The target is the nitrogen fixation protein NifZ from Vibrio.

Target sequence: MSESIRFEIGDEVRVVRNIRNDGTVFGKEKGDLLIDAGAVGVVRSIGYFLQDQVIYQVYFPTLDRQIGVRNKEVIDASLPWQPNPFYRTEQVVLTKHLAHQGEVFAHKGQQAEVIEFDRDLTTGKVKVQVLVDKLWVWLDLSAIRKDEAAKAYQPGMQ

Starting minibinder sequence: QSELEKFFRADPILEEYVRILRRYKKKKPDLDIEEMLEYFTPEELKIYKEHRKKFKKRPEIELLDQ

Folding the sequences together gives this model.
Amino acid sequence: MSESIRFEIGDEVRVVRNIRNDGTVFGKEKGDLLIDAGAVGVVRSIGYFLQDQVIYQVYFPTLDRQIGVRNKEVIDASLPWQPNPFYRTEQVVLTKHLAHQGEVFAHKGQQAEVIEFDRDLTTGKVKVQVLVDKLWVWLDLSAIRKDEAAKAYQPGMQ
Amino acid sequence: QSELEKFFRADPILEEYVRILRRYKKKKPDLDIEEMLEYFTPEELKIYKEHRKKFKKRPEIELLDQ
């Protein structure tokens, strides 16, 4: 059974996860990061893998290259997309006090560890699961920020 | 609070998933979840799948400035 084609040549699409080299991109090693999630490209051609899986060849200006992506790896570029600058296991700082039914259980300025993310592809908004004081909670991304102490300690980083 | 702990206290699955993440982070800091899944053992995959089943348990959290 063949997947349905969702995009046409000339459409702008956004990748929803990191795309890494499967060994076919010249000048890069296998496994190298090719394009970050959230990048936008233009569909140049449409083909099939194993006669039933749609593959789009998408041109990304940032690479000046065409990269093959799967149907599930892209969305319409016009859909909203909240940037996610955090990574799993990152130590972060709460920007808000956290309460449940009026009981505050964590405080602004307190450290937390990022565990997982969940993006709603229709609104583009990201929820983040964090560990704080042995509690696992889901928060808006606006409730956390980078830990400036860790960033300031690494000379030469931007 | 019993209610707070009921919804938010880590259980053994979540604790094991955190240990898995931390182990893989030491190997490659920029490793994304899709790449990690290719390296997971059958036991690690089971933990990941059990963890994902819990994404639906999201009691409301109030965000307060003060």

Every structure and outcome here comes from computation, not from an assay.

## Round 1: Two shorter acids

The binder mutations are Glu35 to Asp and Glu62 to Asp. This variant is predicted to bind about as strongly as the parent sequence, which stays unchanged. Asp35, in helix 3, keeps the salt bridge to target Arg20. Asp62, in the binder's strand, loses a hydrogen bond to target Gly102 but keeps its backbone pairing with Ala99, which may matter more.

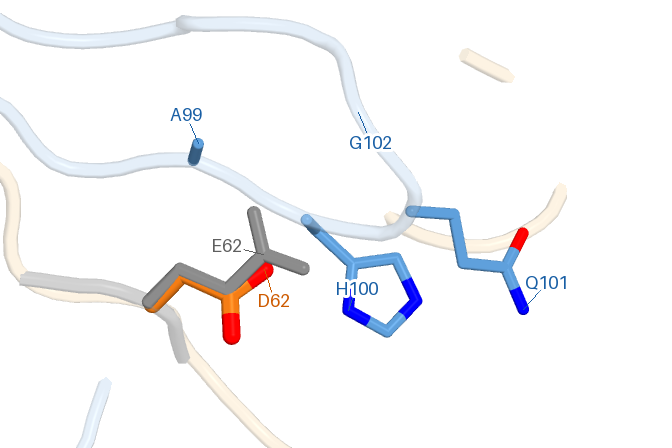
Glu62 to Asp, with the old side chain gray, the new one orange, and target Ala99 through Gly102 blue. Only one of the repeated predictions is pictured each time, with dashes for its possible hydrogen bonds; some don't hold up in repeat predictions, and the text doesn't count them.

## Round 2: Position 55

If Phe55 is mutated to Ser, the binder is predicted to bind better, and this becomes the parent sequence. The helix 4 phenylalanine lies against target Glu116 and Trp138, while serine keeps only Trp138. New contacts appear elsewhere, including a hydrogen bond from binder Arg52 to the target's Phe117 backbone, so removing the ring probably lets the helix settle more comfortably.

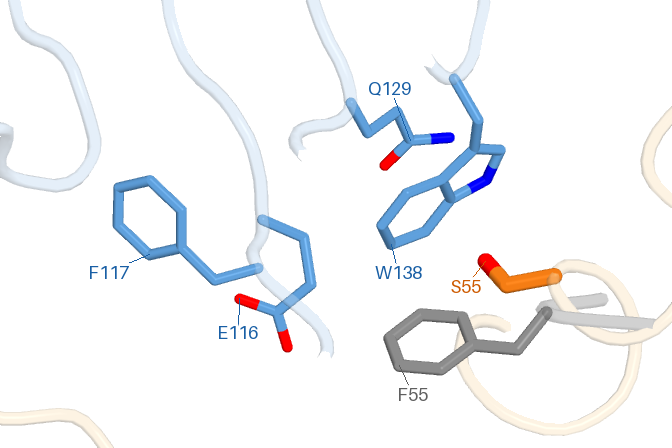
Phe55 to Ser beside target Glu116, Phe117, Gln129 and Trp138.

## Round 3: Positions 15 and 61

Introduced into the parent sequence, Glu15 to Asn and Ile61 to Tyr produce a predicted loss in binding and are dropped. Neither residue at position 15 makes a lasting target contact. Binder Ile61, in the loop before the strand, occupies a hydrophobic pocket of target Leu98, Phe105, Val137 and Leu139. Tyrosine also reaches target Trp138, but binder Leu63 and Asp65 lose contacts, suggesting that the ring displaces the tail.

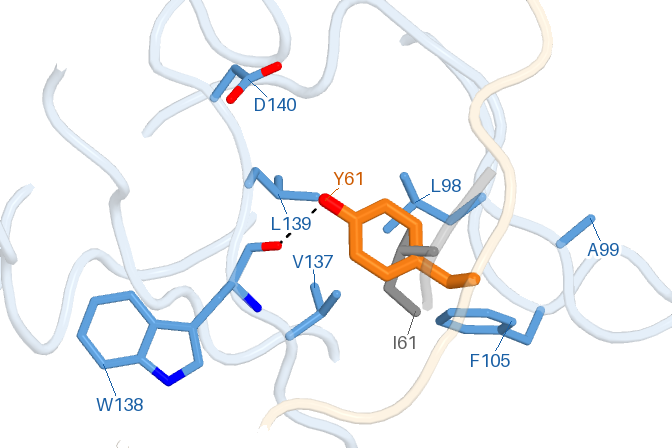
Ile61 to Tyr among target Leu98, Phe105, Val137, Trp138 and Leu139.

## Round 4: Positions 7, 31 and 58

Modeling suggests that with Phe7 to Lys, Leu31 to Tyr and Arg58 to Leu, the binder gains affinity. All three carry forward. In helix 1, Lys7 hydrogen bonds to target His100, which phenylalanine only grazes. In the loops, Tyr31 gains a contact with target Arg20, while Leu58 stays on target Trp138 but gives up the salt bridge to Asp118.

Elsewhere, binder Asp30 and Glu38 form salt bridges to target Arg20 and Arg17, and binder Ser55 hydrogen bonds to target Gln129. No single mutation can take the credit.

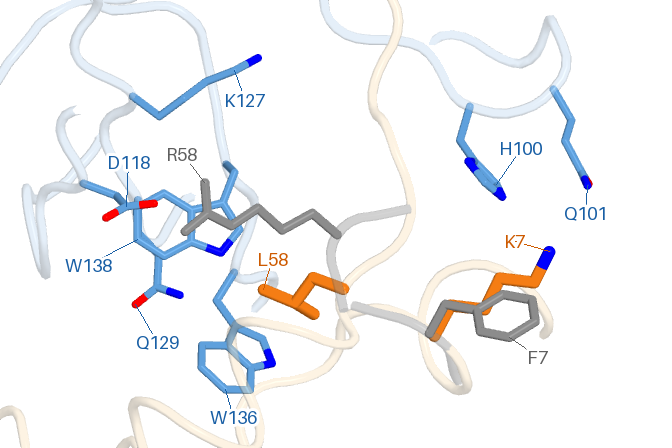
Arg58 to Leu and Phe7 to Lys, with target His100, Asp118 and Trp138.

## Round 5: Positions 8, 10 and 58

Next come Phe8 to Tyr, Ala10 to Ile and Leu58 to Ile. This binder is predicted to bind more weakly than the parent sequence and is set aside. All three positions keep their partners, and the isoleucines add packing on target Leu131, Lys134 and Trp136. However, hydrogen bonds to target His100 and Gln129 disappear elsewhere, which may outweigh that packing.

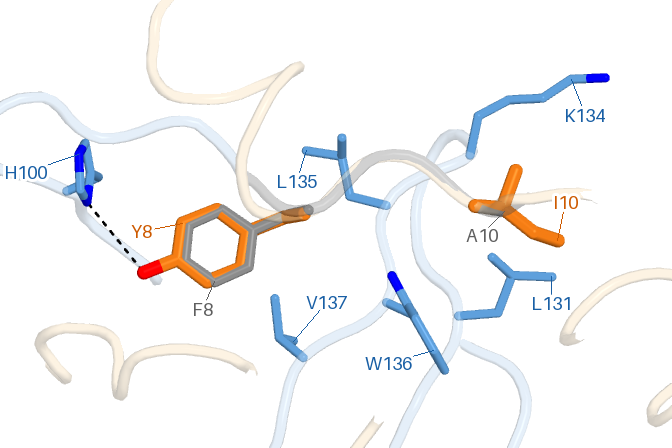
Phe8 to Tyr and Ala10 to Ile near target His100, Leu131 and Lys134 through Val137.

## Round 6: Two tryptophans

If Glu62 and Asp65 both change to Trp, the binder is expected to bind far worse, so neither is kept. Position 62 loses its backbone pairing with target Ala99, and position 65 trades its salt bridge with target Lys96 for contacts at His97 and Ala99. Binder Ile61 also leaves target Leu98. The bulky rings appear to shift the strand out of alignment.

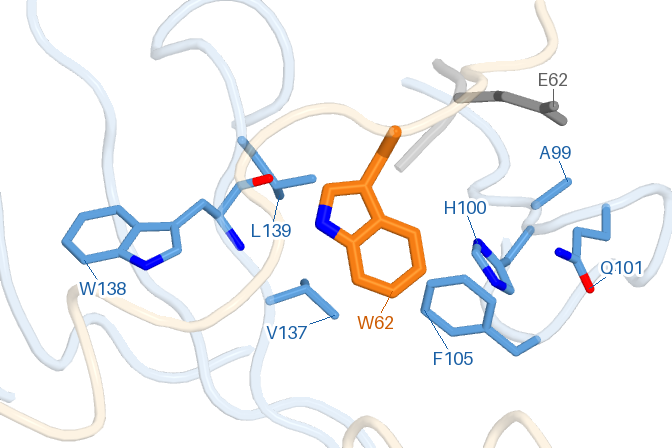
Glu62 to Trp near target Ala99, His100 and Val137.

## Round 7: Positions 22, 64 and 65

Together, Arg22 to Pro, Leu64 to Arg and Asp65 to Val produce a large predicted loss in binding and are discarded. Arg64 preserves the backbone pairing with target His97, but the other two mutations remove salt bridges to target Glu113 and Lys96. Proline, lacking a backbone NH, may also distort helix 2.

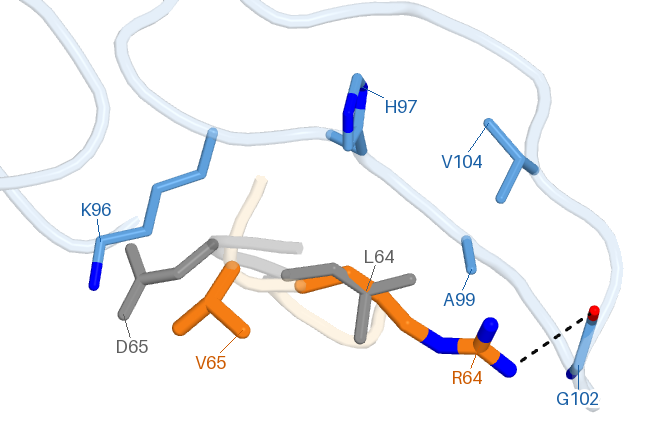
Leu64 to Arg and Asp65 to Val beside target Lys96, His97 and Ala99.

## Round 8: Position 61

Upon Ile61 to Phe, the modeled affinity falls sharply, and isoleucine stays. The ring gains target Trp138 but loses Leu98, and binder Leu63 comes away from target Asp140. This single mutation shows that hydrophobicity alone is not enough here. The pocket seems to suit a compact, branched side chain.

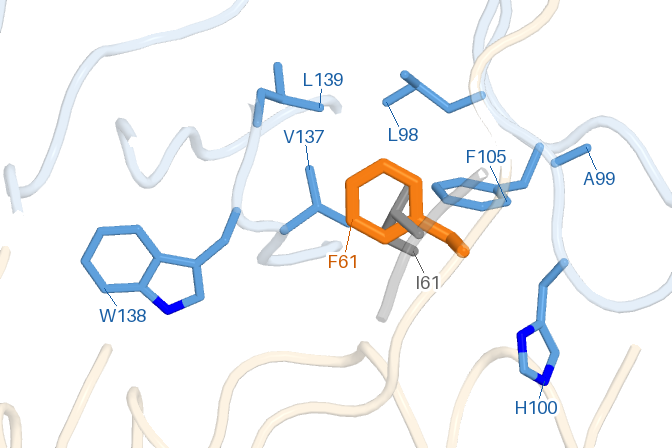
Ile61 to Phe among target Leu98, Phe105, Val137, Trp138 and Leu139.

## Round 9: Positions 22, 55 and 64

This round evaluates Arg22 to Asp, Ser55 to Tyr and Leu64 to Thr. Predicted binding is much weaker, so the parent sequence stands. Asp22 puts a negative charge beside target Glu113, likely turning attraction into repulsion. Tyr55 still touches target Trp138 but loses the hydrogen bonds to it and to Gln129. Thr64 keeps the backbone pairing with target His97, making it the least likely cause.

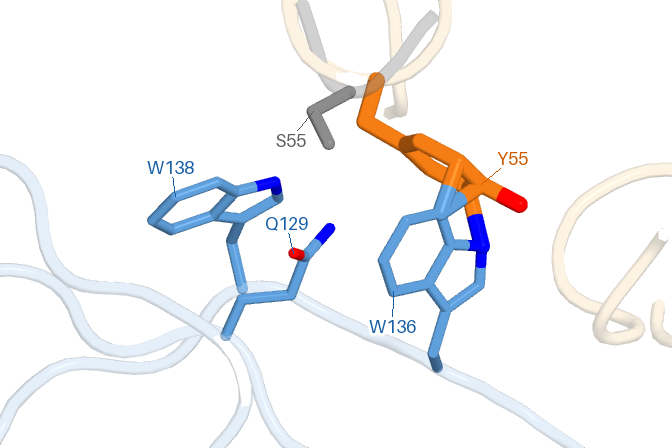
Ser55 to Tyr with target Gln129, Trp136 and Trp138.

## Round 10: Position 65

If Asp65 alone changes to Leu, the binder is predicted to bind worse, and aspartate is retained. Leucine still rests against target Lys96, but the salt bridge is gone, as is a backbone hydrogen bond to target Lys108. Charge therefore seems to help secure the binder's tail.

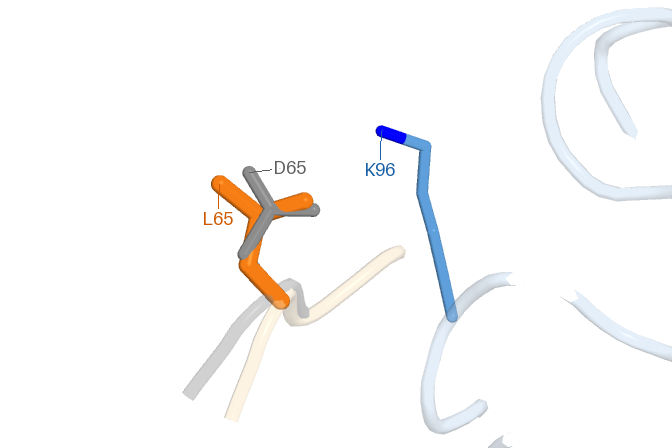
Asp65 to Leu next to target Lys96.

## Round 11: Positions 17 and 63

Placed in the parent sequence, Tyr17 to Met and Leu63 to Asn produce a large drop in computed binding and are rejected. Tyr17, in helix 2, touches target Ile115 and hydrogen bonds to Glu116, whereas methionine holds neither. In the strand, Asn63 keeps target Lys96 but loses Asp140 and Ala143. Either loss could be responsible.

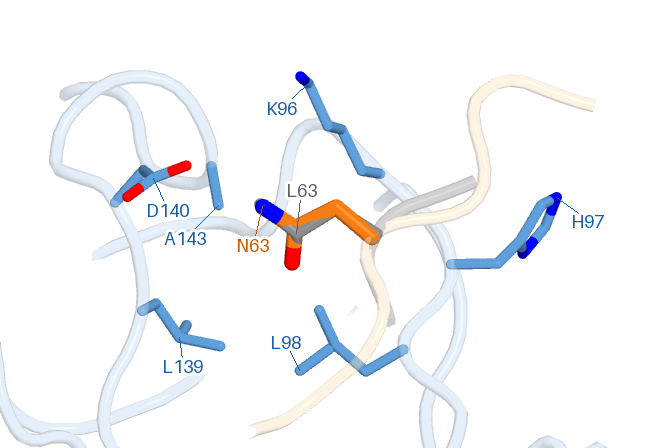
Leu63 to Asn near target Lys96, Asp140 and Ala143.

## Round 12: Position 30

Modeling suggests that after Asp30 to Trp, the binder roughly retains its affinity. The parent sequence is unchanged. This loop position gives up its salt bridge and backbone hydrogen bond to target Arg20 and makes backbone hydrogen bonds with target Arg88 instead, apparently an even exchange.

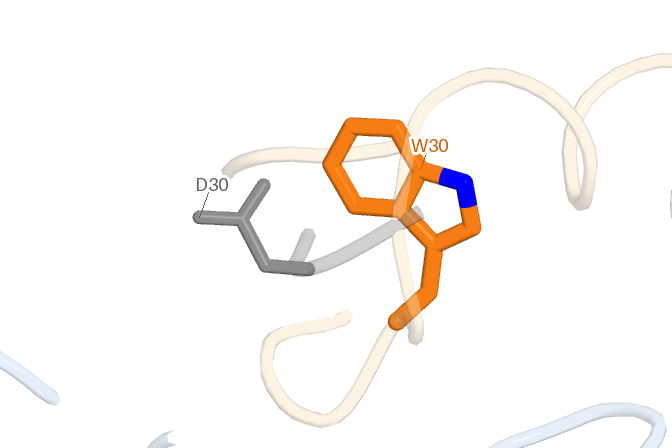
Asp30 to Trp, with the old binder overlaid on the new pose and no target residue near enough to draw.

## Round 13: Positions 33, 35 and 61

Here the mutations are Ile33 to Leu, Glu35 to Asp and Ile61 to Val. Predicted binding about matches the parent sequence, and none is adopted. In helix 3, Leu33 still meets target Arg88, while Asp35 loses target Asn18 but pairs with both Arg17 and Arg20. Val61 preserves all of isoleucine's pocket contacts, consistent with a preference for branched aliphatic residues.

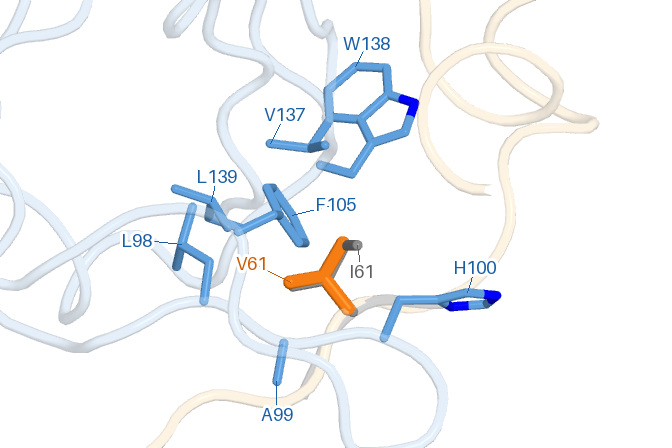
Ile61 to Val among target Leu98, Phe105, Val137 and Leu139.

## Round 14: Position 60

If Glu60 is changed to Gln, the binder is expected to bind about equally well, and glutamate remains. This loop position loses its backbone hydrogen bond to target His100, and binder Arg52 loses a salt bridge to target Glu116. Neither those contacts nor the charge at 60 appears essential.

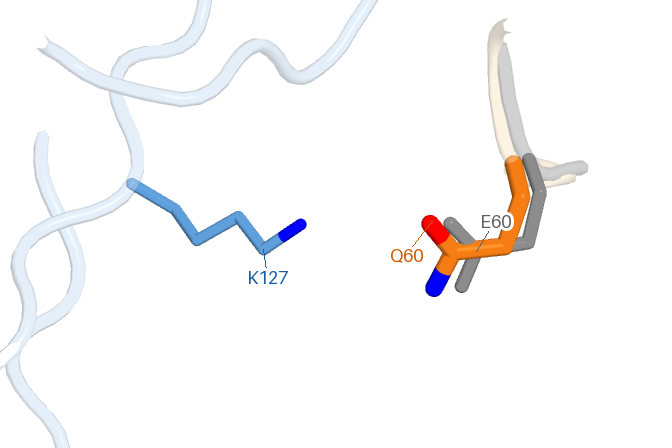
Glu60 to Gln with target Lys127.

## Round 15: Positions 8 and 55

Introduced together, Phe8 to Tyr and Ser55 to Phe produce a large predicted loss in binding and are not kept. Tyr8 retains its contacts and adds a hydrogen bond to target His100. Phe55 merely brushes target Gln129 and Trp138, losing the hydrogen bonds to both. Round 2 points toward position 55, although Tyr8 also appears in round 5's weaker design.

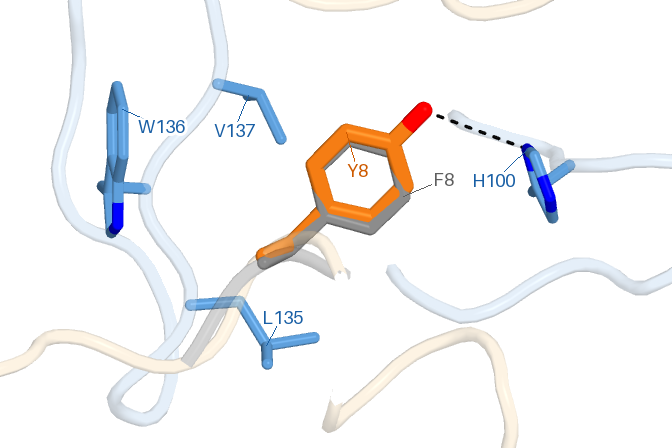
Phe8 to Tyr against target His100, Leu135, Trp136 and Val137.

## Round 16: Positions 14 and 63

With Leu14 to Val and Leu63 to Glu, modeling suggests a gain in affinity, and both enter the parent sequence. Val14, in helix 2, stays on target Trp136, which binder Asp11 now touches too. Glu63 keeps target Lys96 and Asp140, exchanges Ala143 for Leu139, and hydrogen bonds to the Asp140 backbone. That bond may offset having two acids close together, though neither mutation is tested alone.

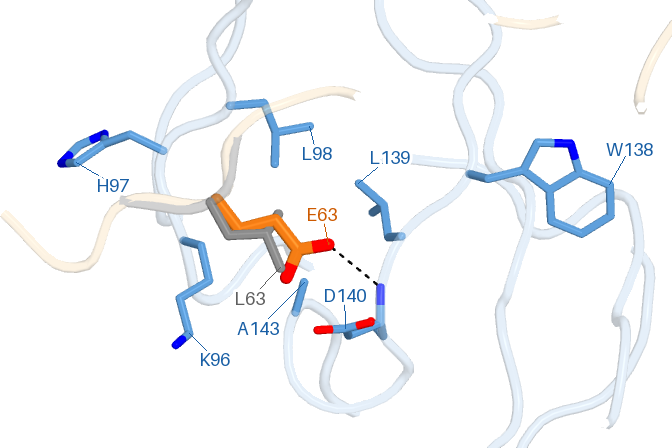
Leu63 to Glu beside target Lys96, Leu139, Asp140 and Ala143.

## Round 17: Position 30 again

This round evaluates Asp30 to Gly. The binder is predicted to bind about as strongly as the parent sequence, which keeps aspartate. Glycine preserves the backbone hydrogen bond to target Arg20 without the salt bridge. As in round 12, that charge pair looks dispensable.

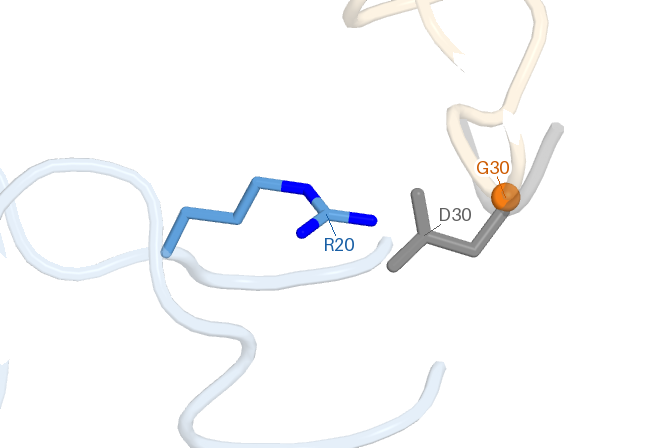
Asp30 to Gly next to target Arg20.

## Round 18: Positions 30, 60 and 62

If Asp30 to Arg, Glu60 to His and Glu62 to Trp are made, predicted binding worsens, so all are dropped. Arg30 forfeits the salt bridge to target Arg20, and His60 leaves target His100. Trp62 keeps its pairing with target Ala99 this time but loses the Gly102 hydrogen bond. Helix 3 also loses contacts with target Arg17 and Asn18, perhaps because the added positive charge unsettles this basic patch.

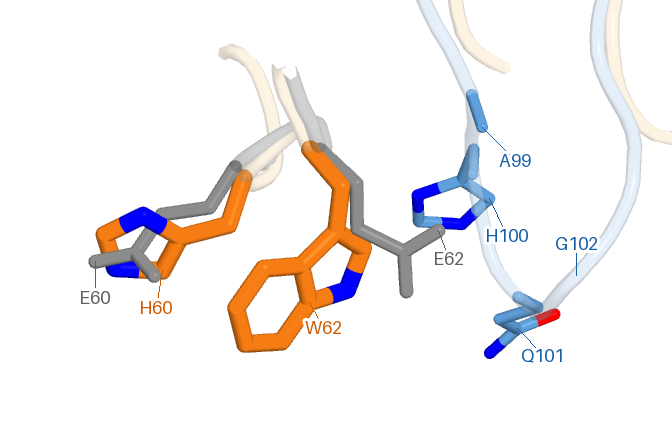
Glu62 to Trp and Glu60 to His near target Ala99 through Gly102.

## Round 19: Positions 8, 10 and 61

Introduced into the parent sequence, Phe8 to Leu, Ala10 to Tyr and Ile61 to Tyr produce a computed loss in binding and are discarded. Leu8 gains target Phe105 but loses His100 and Val137, while Tyr10 leans on target Lys134 instead of Trp136. Tyr61 adds contacts with target Trp138 and Asp140, yet earlier rounds suggest that its bulk may contribute to the loss.

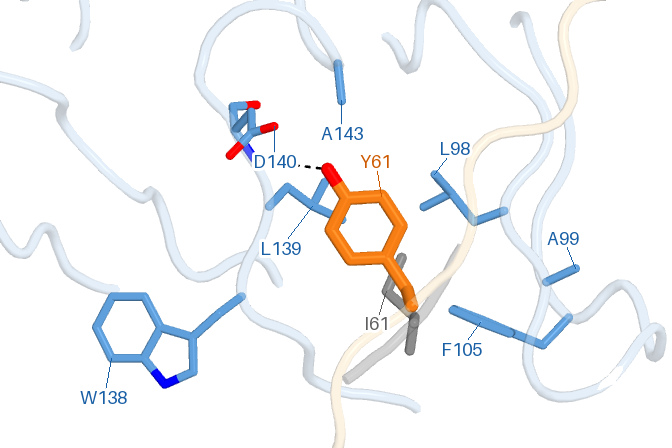
Ile61 to Tyr among target Leu98, Phe105, Trp138, Leu139 and Asp140.

## What the predictions favor

The best design comes from round 16 and is predicted to bind far better than the start, with a confidently modeled interface. It carries Phe7 to Lys, Leu14 to Val, Leu31 to Tyr, Phe55 to Ser, Arg58 to Leu and Leu63 to Glu.

Final sequence: QSELEKKFRADPIVEEYVRILRRYKKKKPDYDIEEMLEYFTPEELKIYKEHRKKSKKLPEIEELDQ

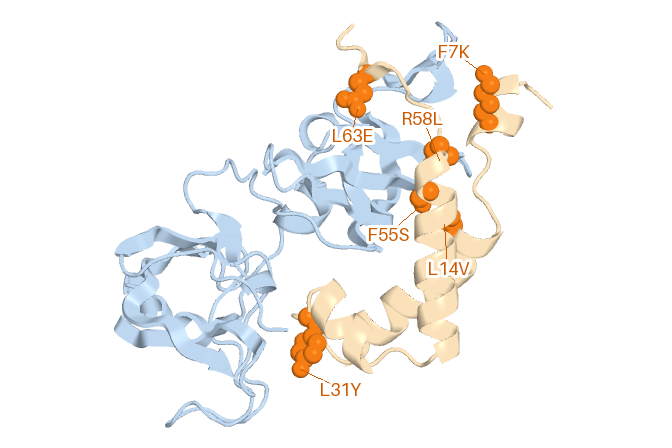
The final complex, with the target pale blue, the binder pale orange and the mutated side chains as orange spheres.

The predictions favor a binder strand whose positions 62 and 64 pair with the target backbone at Ala99 and His97. It is best flanked by Ile or Val at 61, for the hydrophobic pocket, and Asp at 65, for target Lys96. Between them, Glu63 can reach the target's Asp140 backbone.

Around target Trp136 and Trp138, the favored binder has a small, polar Ser55 and aliphatic residues at 14 and 58, with Lys7 and Phe8 meeting target His100 nearby. Binder Tyr17 and Arg22 complement target Glu116 and Glu113, and acids in helix 3 face target Arg17 and Arg20. The evidence is firmest for positions 55, 61 and 65, where single mutations isolate the effect, while positions 30 and 60 look tolerant.

The predictions argue against aromatics at 55 or 61 and hydrophobic residues at 65. Less directly, they also disfavor Trp at 62 and replacing Phe8, Tyr17 or Arg22.